# Nanobody replacements against an Actinomycetospora SnoaL-like domain-containing protein

Target sequence: MSSSEAVAVARRLYEGFAARDTAAIGAMLHPEVRVYQAGDLPWAGTYEGPAGVGEFLRALLGHVDPRVEIVDLFAAGDAVVQIGRSRGKALATGRPFDASEVHVLRIRDGLVARFEAFVDVAAFRRALS

Starting nanobody, numbered sequentially: QVQLQESGGGLVQAGGSLRLSCAASGTIDSNARMGWYRQAPGKEREFVATILSDGEAFYADSVKGRFTISRDNAKNTVYLQMNSLKPEDTAVYYCAVLQSLDFFKEYWGQGTQVTVSS

Every structure and binding outcome here was computed rather than measured.

## Arg33 to Gln, Phe58 to Tyr

Once arginine 33 was changed to glutamine and phenylalanine 58 to tyrosine, the predicted interaction was undermined. Arg33 in CDR1 had hydrogen-bonded to the target's backbone at Gly26 and Leu29, while Phe58 in CDR2 had rested against its Gly110 and Leu111. The candidate could not be placed reliably, so the starting design remained the template.

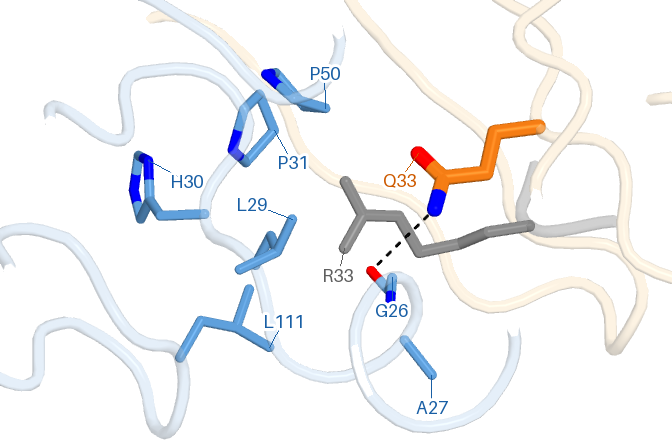
Arginine 33 to glutamine near the target's Gly26 and Leu29, with the old side chain gray, the new one orange and target residues blue. In every panel, a dashed line is a polar contact in that particular model; the text counts only contacts that most of the models share.

## Thr50 to Met, Glu106 to Phe

With threonine 50 to methionine and glutamate 106 to phenylalanine, the modelled binder held the target less firmly. Thr50 in CDR2 had grazed the target's Leu111, and Glu106 in CDR3 had lain against its Pro50. Larger side chains may have crowded these spots, but no dependable pose emerged. Neither was kept.

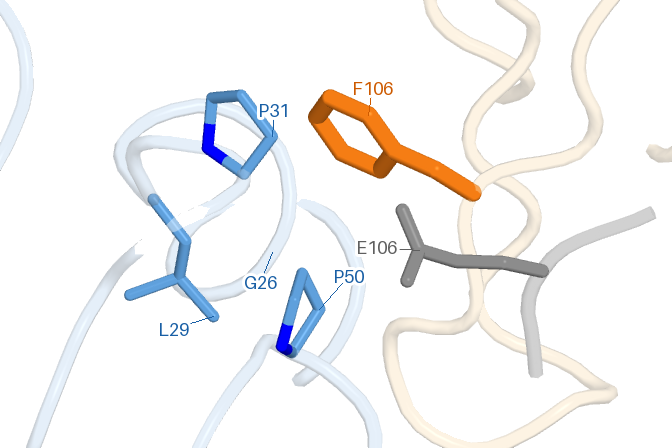
Glutamate 106 to phenylalanine near the target's Pro31 and Pro50.

## Ser100 to Asn, Phe103 to Arg

The next candidate carried serine 100 to asparagine and phenylalanine 103 to arginine, both in CDR3. The predicted verdict was a loss. Ser100 had touched the target's Ala23, and Phe103 its Gly54 and Arg58. An arginine beside Arg58 could invite charge repulsion, although the new pose was too uncertain to tell. The template stood.

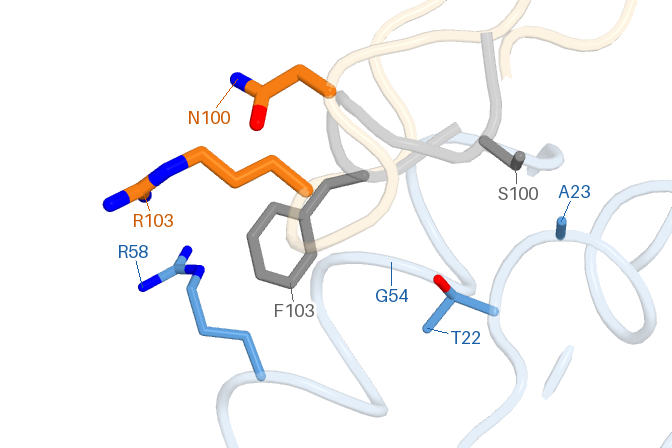
Serine 100 to asparagine and phenylalanine 103 to arginine near the target's Ala23 and Arg58.

## Ser100 to Val, Phe103 to Leu

The binder was altered by serine 100 to valine and phenylalanine 103 to leucine. Its predicted grip was thereby tightened. Val100 brushed the target's Thr22, Ala23 and Gly26. Leu103 traded the target's Gly54 for Leu57, stayed against Arg58 and added a backbone hydrogen bond to it. Compact nonpolar side chains plausibly suited these helical surfaces, though contacts also shifted elsewhere. This candidate became the template.

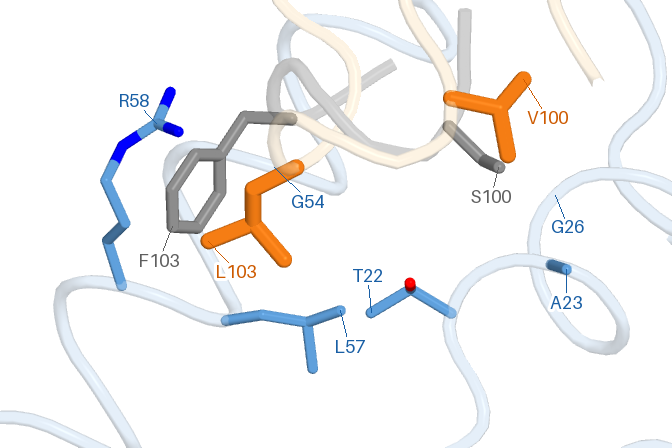
Serine 100 to valine and phenylalanine 103 to leucine near the target's Ala23, Leu57 and Arg58.

## Arg33 to His, Phe58 to His

Changing arginine 33 to histidine and phenylalanine 58 to histidine made predicted binding much stronger. His33 lay against the target's Gly26, giving up arginine's hydrogen bonds, while His58 kept the target's Leu111 and added Pro31. The binder's Val100 gained a backbone hydrogen bond to the target's Thr22, and its Phe104 left the target's Leu29. The small rings may have let the binder settle more snugly. Both were carried forward.

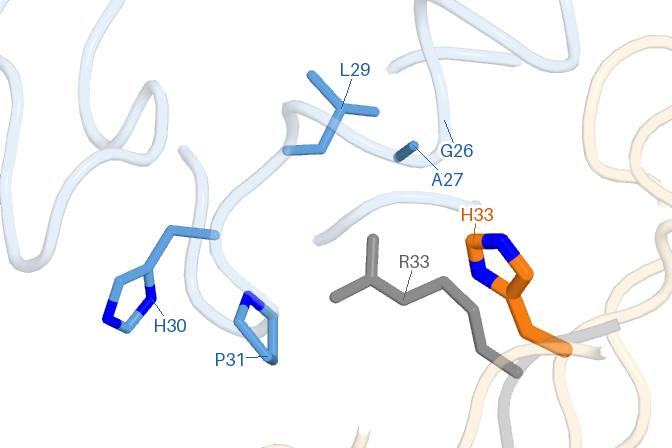
Arginine 33 to histidine near the target's Gly26, Leu29 and Pro31.

## Asp54 to Asn, Glu56 to Ile

The effect of aspartate 54 to asparagine and glutamate 56 to isoleucine on predicted binding was favorable. Neither CDR2 position touched the target consistently before or after, as Glu56 had already lost its original salt bridge to the target's Arg12. Removing two negative charges may have helped, but the contacts offered no explanation. The template took both replacements.

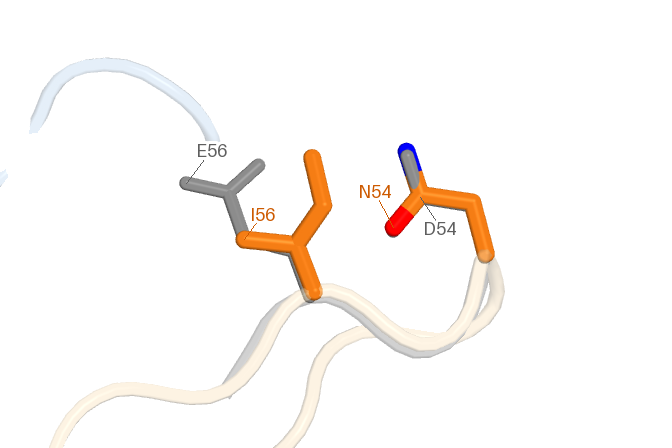
Aspartate 54 to asparagine and glutamate 56 to isoleucine, with no target residue close enough to draw.

## Leu103 to Met, Glu106 to Val

Once leucine 103 was changed to methionine and glutamate 106 to valine, the predicted interaction was severely undermined. Met103 preserved leucine's contacts with the target's Leu57 and Arg58, and Val106 touched its Ala51 as glutamate had. Such similar contacts left the decline unexplained, and the candidate was dropped.

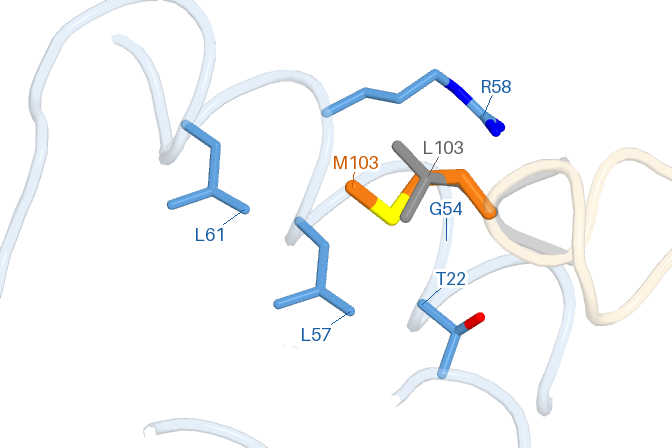
Leucine 103 to methionine near the target's Leu57 and Arg58.

## His58 to Asn, Phe104 to Leu

With histidine 58 to asparagine and phenylalanine 104 to leucine, the modelled binder held the target far less firmly. Asn58 kept the target's Pro31 but lost Leu111. In CDR3, Phe104 had spanned the target's Thr22, Ile25, Gly26, Pro50, Val53 and Gly54, whereas leucine reached only Val53 and Gly54. Losing the rings probably left nonpolar surface uncovered. The template was retained.

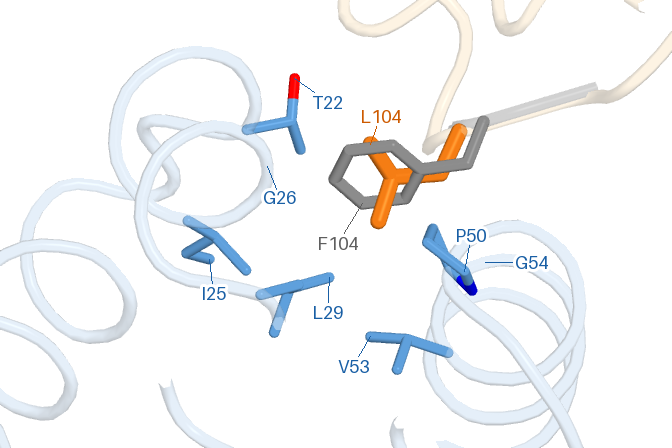
Phenylalanine 104 to leucine near the target's Ile25, Val53 and Gly54.

## His33 to Arg, Val100 to Ser

Histidine 33 to arginine and valine 100 to serine restored two starting residues. The predicted verdict was a heavy loss. Arg33 exchanged packing on the target's Gly26 for a hydrogen bond to its Leu29 backbone. Ser100 still bonded to the target's Thr22 but no longer covered Ala23. The added hydrogen bond apparently could not repay the lost packing, and neither reversal was kept.

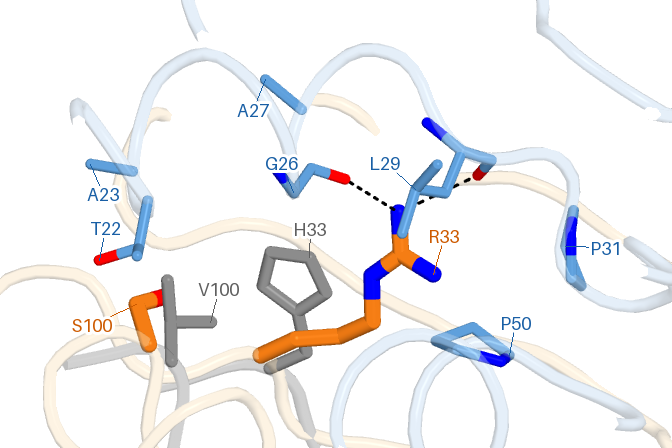
Histidine 33 to arginine and valine 100 to serine near the target's Thr22, Gly26 and Leu29.

## Leu52 to Arg, Phe104 to Glu

The binder was altered by leucine 52 to arginine and phenylalanine 104 to glutamate. Its predicted grip was thereby greatly loosened. Leu52 in CDR2 had rested on the target's Ala27, and Phe104 between its helices. No reliable pose was found, but burying charges on such nonpolar surfaces would probably be costly. The template stayed.

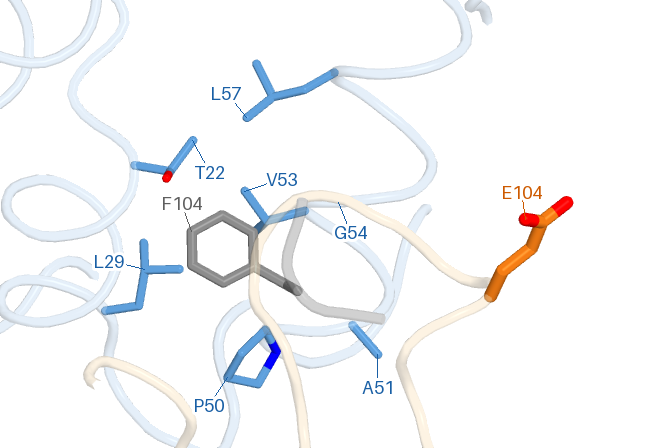
Phenylalanine 104 to glutamate near the target's Val53 and Leu57, with the candidate laid onto the template's pose.

## Asn31 to Asp, His33 to Arg

Changing asparagine 31 to aspartate and histidine 33 to arginine made predicted binding much weaker. In CDR1, Asp31 still touched the target's Ala23, and Arg33 regained its bonds to the target's Gly26 and Leu29 backbone. However, the binder lost the His58 contact with target Pro31 and the Val100 bond to target Thr22, while its Asp61 approached the like-charged target Asp109. This suggested a less favorable seating, and the candidate was discarded.

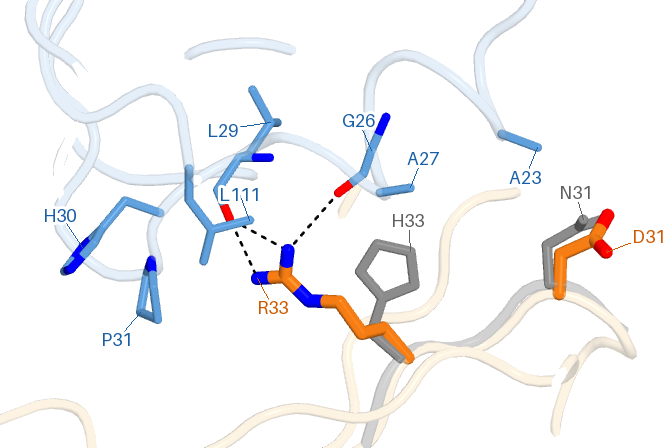
Asparagine 31 to aspartate and histidine 33 to arginine near the target's Ala23 and Gly26, with the template laid onto the new pose.

## Ala32 to Ser, Leu103 to Phe

The effect of alanine 32 to serine and leucine 103 to phenylalanine on predicted binding was detrimental. Position 32 in CDR1 made no lasting contact either way. Phe103 kept leucine's partners and also reached the target's Thr22 and Leu61, but the binder's Leu52 and Val100 slipped off the target's Ala27 and Ala23. Extra bulk may have disturbed the neighboring fit. The template was unchanged.

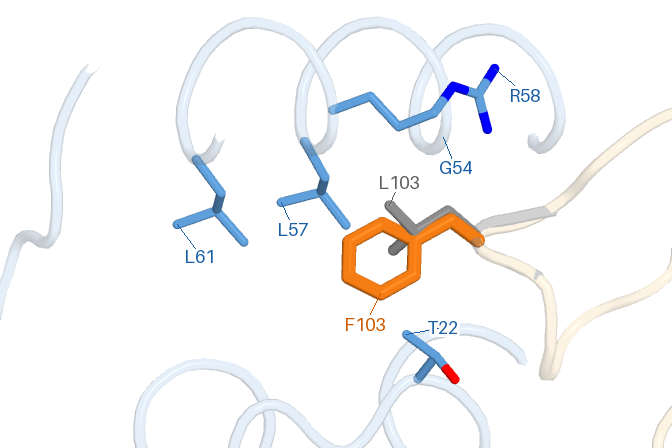
Leucine 103 to phenylalanine near the target's Thr22, Arg58 and Leu61.

## Leu101 to Glu, Glu106 to Met

Once leucine 101 was changed to glutamate and glutamate 106 to methionine, the predicted interaction was strengthened. Position 101 in CDR3 only skimmed the target's Thr22 before and after, so a charge there could plausibly stay in water. Met106 took over the contact with the target's Ala51, perhaps a better match for that methyl group, and the binder's Phe104 gained the target's Leu57. This candidate became the template.

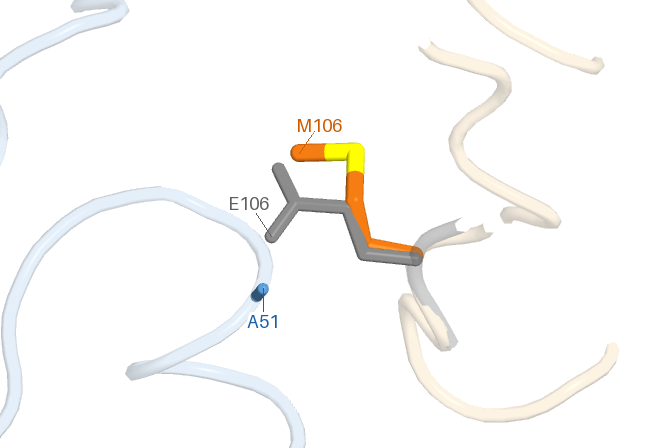
Glutamate 106 to methionine beside the target's Ala51.

## Asn31 to Leu, Leu103 to Lys

With asparagine 31 to leucine and leucine 103 to lysine, the modelled binder held the target far less firmly. Asn31 had touched the target's Ala23, and Leu103 its Leu57 and Arg58. The pose became unreliable, so repulsion between lysine and Arg58 was only a possible cause. Neither replacement was adopted.

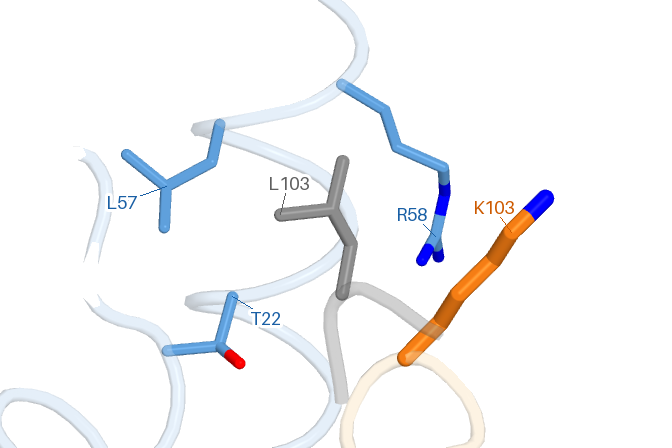
Leucine 103 to lysine near the target's Leu57 and Arg58.

## His33 to Lys, Glu101 to Tyr

Another candidate paired histidine 33 to lysine with glutamate 101 to tyrosine. The predicted verdict was a steep loss. Lys33 hydrogen-bonded to the target's Gly26 and Leu29 backbone, and Tyr101 reached its Ala23. Meanwhile, the binder's Val100 and Met106 stopped packing against the target's Thr22 and Ala51. As with arginine, a long cation at 33 may have unsettled the fit. The template stood.

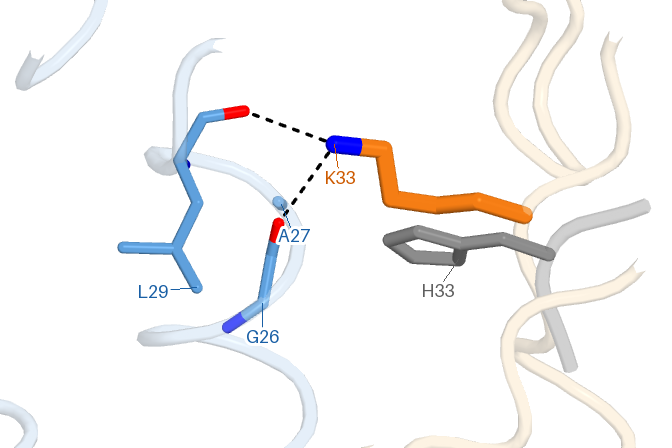
Histidine 33 to lysine near the target's Gly26, Ala27 and Leu29.

## Leu103 to Ile, Phe104 to Trp

The binder was altered by leucine 103 to isoleucine and phenylalanine 104 to tryptophan. Its predicted grip was thereby sharply loosened. The old pair had covered the target from Ile25 across to Arg58, but the new pair yielded no trustworthy pose. Tryptophan may have been too large, or isoleucine branched too near the backbone. Both were dropped.

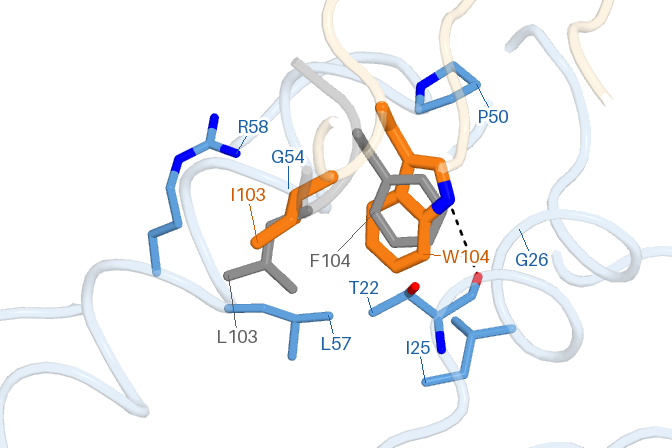
Leucine 103 to isoleucine and phenylalanine 104 to tryptophan near the target's Ile25, Leu57 and Arg58.

## Asp102 to Asn, Leu103 to Val

Changing aspartate 102 to asparagine and leucine 103 to valine made predicted binding much weaker. Both original CDR3 residues had formed backbone hydrogen bonds with the target's Arg58. Asparagine removed a negative charge near that arginine and valine shortened the nonpolar reach. Either might have mattered, but the candidate could not be positioned with confidence and was set aside.

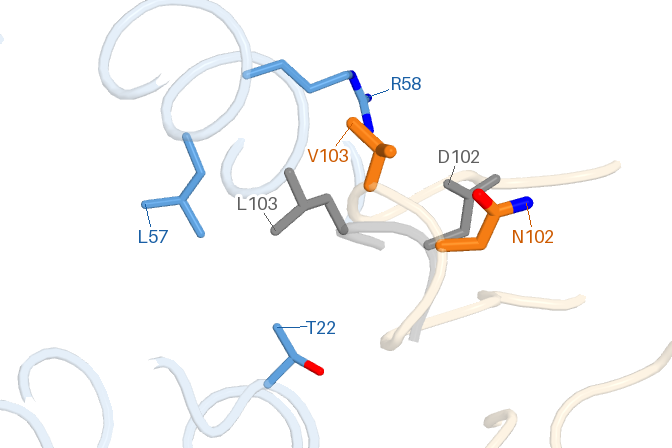
Aspartate 102 to asparagine and leucine 103 to valine near the target's Arg58, with the candidate laid onto the template's pose.

## Leu103 to His, Phe104 to Leu

The effect of leucine 103 to histidine and phenylalanine 104 to leucine on predicted binding was strongly detrimental. His103 held on to the target's Arg58 but lost Leu57, while Leu104 lost the target's Ile25, Gly26 and Leu57. The binder's Asn31 and Val100 also shed packing contacts. The nonpolar center seemed underfilled, and the template was retained.

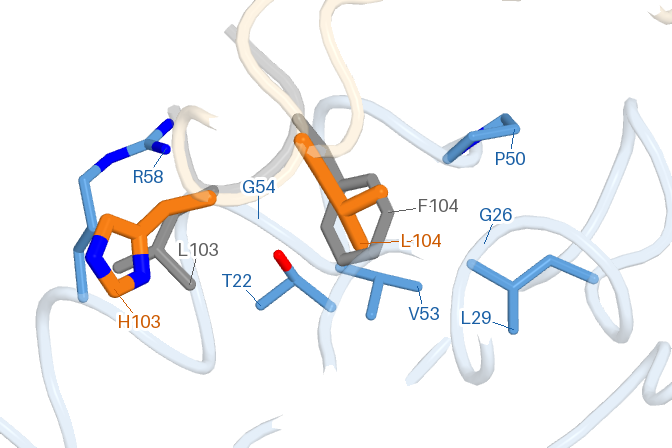
Leucine 103 to histidine and phenylalanine 104 to leucine near the target's Gly26, Val53 and Arg58.

## What the predictions favor

The best design carried His33, Asn54, Ile56, His58, Val100, Glu101, Leu103 and Met106. It had a confidently modelled interface and was predicted to bind far better than the start.

Final sequence: QVQLQESGGGLVQAGGSLRLSCAASGTIDSNAHMGWYRQAPGKEREFVATILSNGIAHYADSVKGRFTISRDNAKNTVYLQMNSLKPEDTAVYYCAVLQVEDLFKMYWGQGTQVTVSS

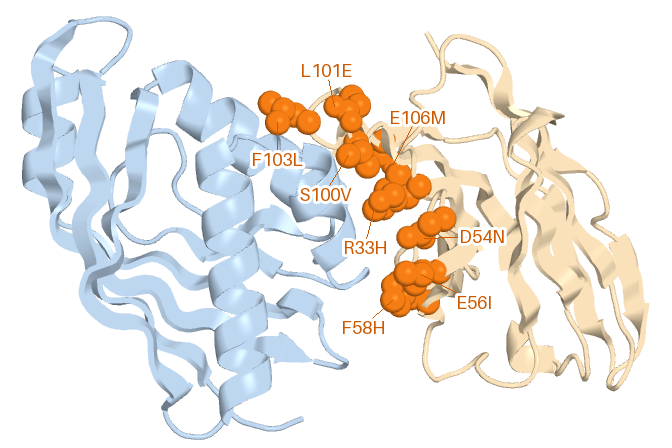
The final complex, with the target pale blue, the binder pale orange and side chains that differ from the start as orange spheres.

Because replacements came in pairs, each positional preference is an inference. The predictions favored a nonpolar CDR3 center, with Phe104 spanning the target's Thr22, Ile25, Gly26, Val53, Gly54 and Leu57, and Leu103 against its Leu57 and Arg58. Around these, they favored Asp102 near the target's Arg58, a compact Val100 at its Thr22 and Ala23, and a flexible Met106 at its Ala51. Outside CDR3, they favored His33 on the target's Gly26, Leu52 on its Ala27, and His58 across its Pro31 and Leu111, with uncharged residues at binder positions 54 and 56.

The predictions disfavored candidates that placed charges at binder positions 103 or 104, resized Phe104, replaced Leu103 even conservatively, or exchanged His33 for a long cation. Preserving the close fit across the target's helices appeared to matter more than adding a hydrogen bond or enlarging one contact.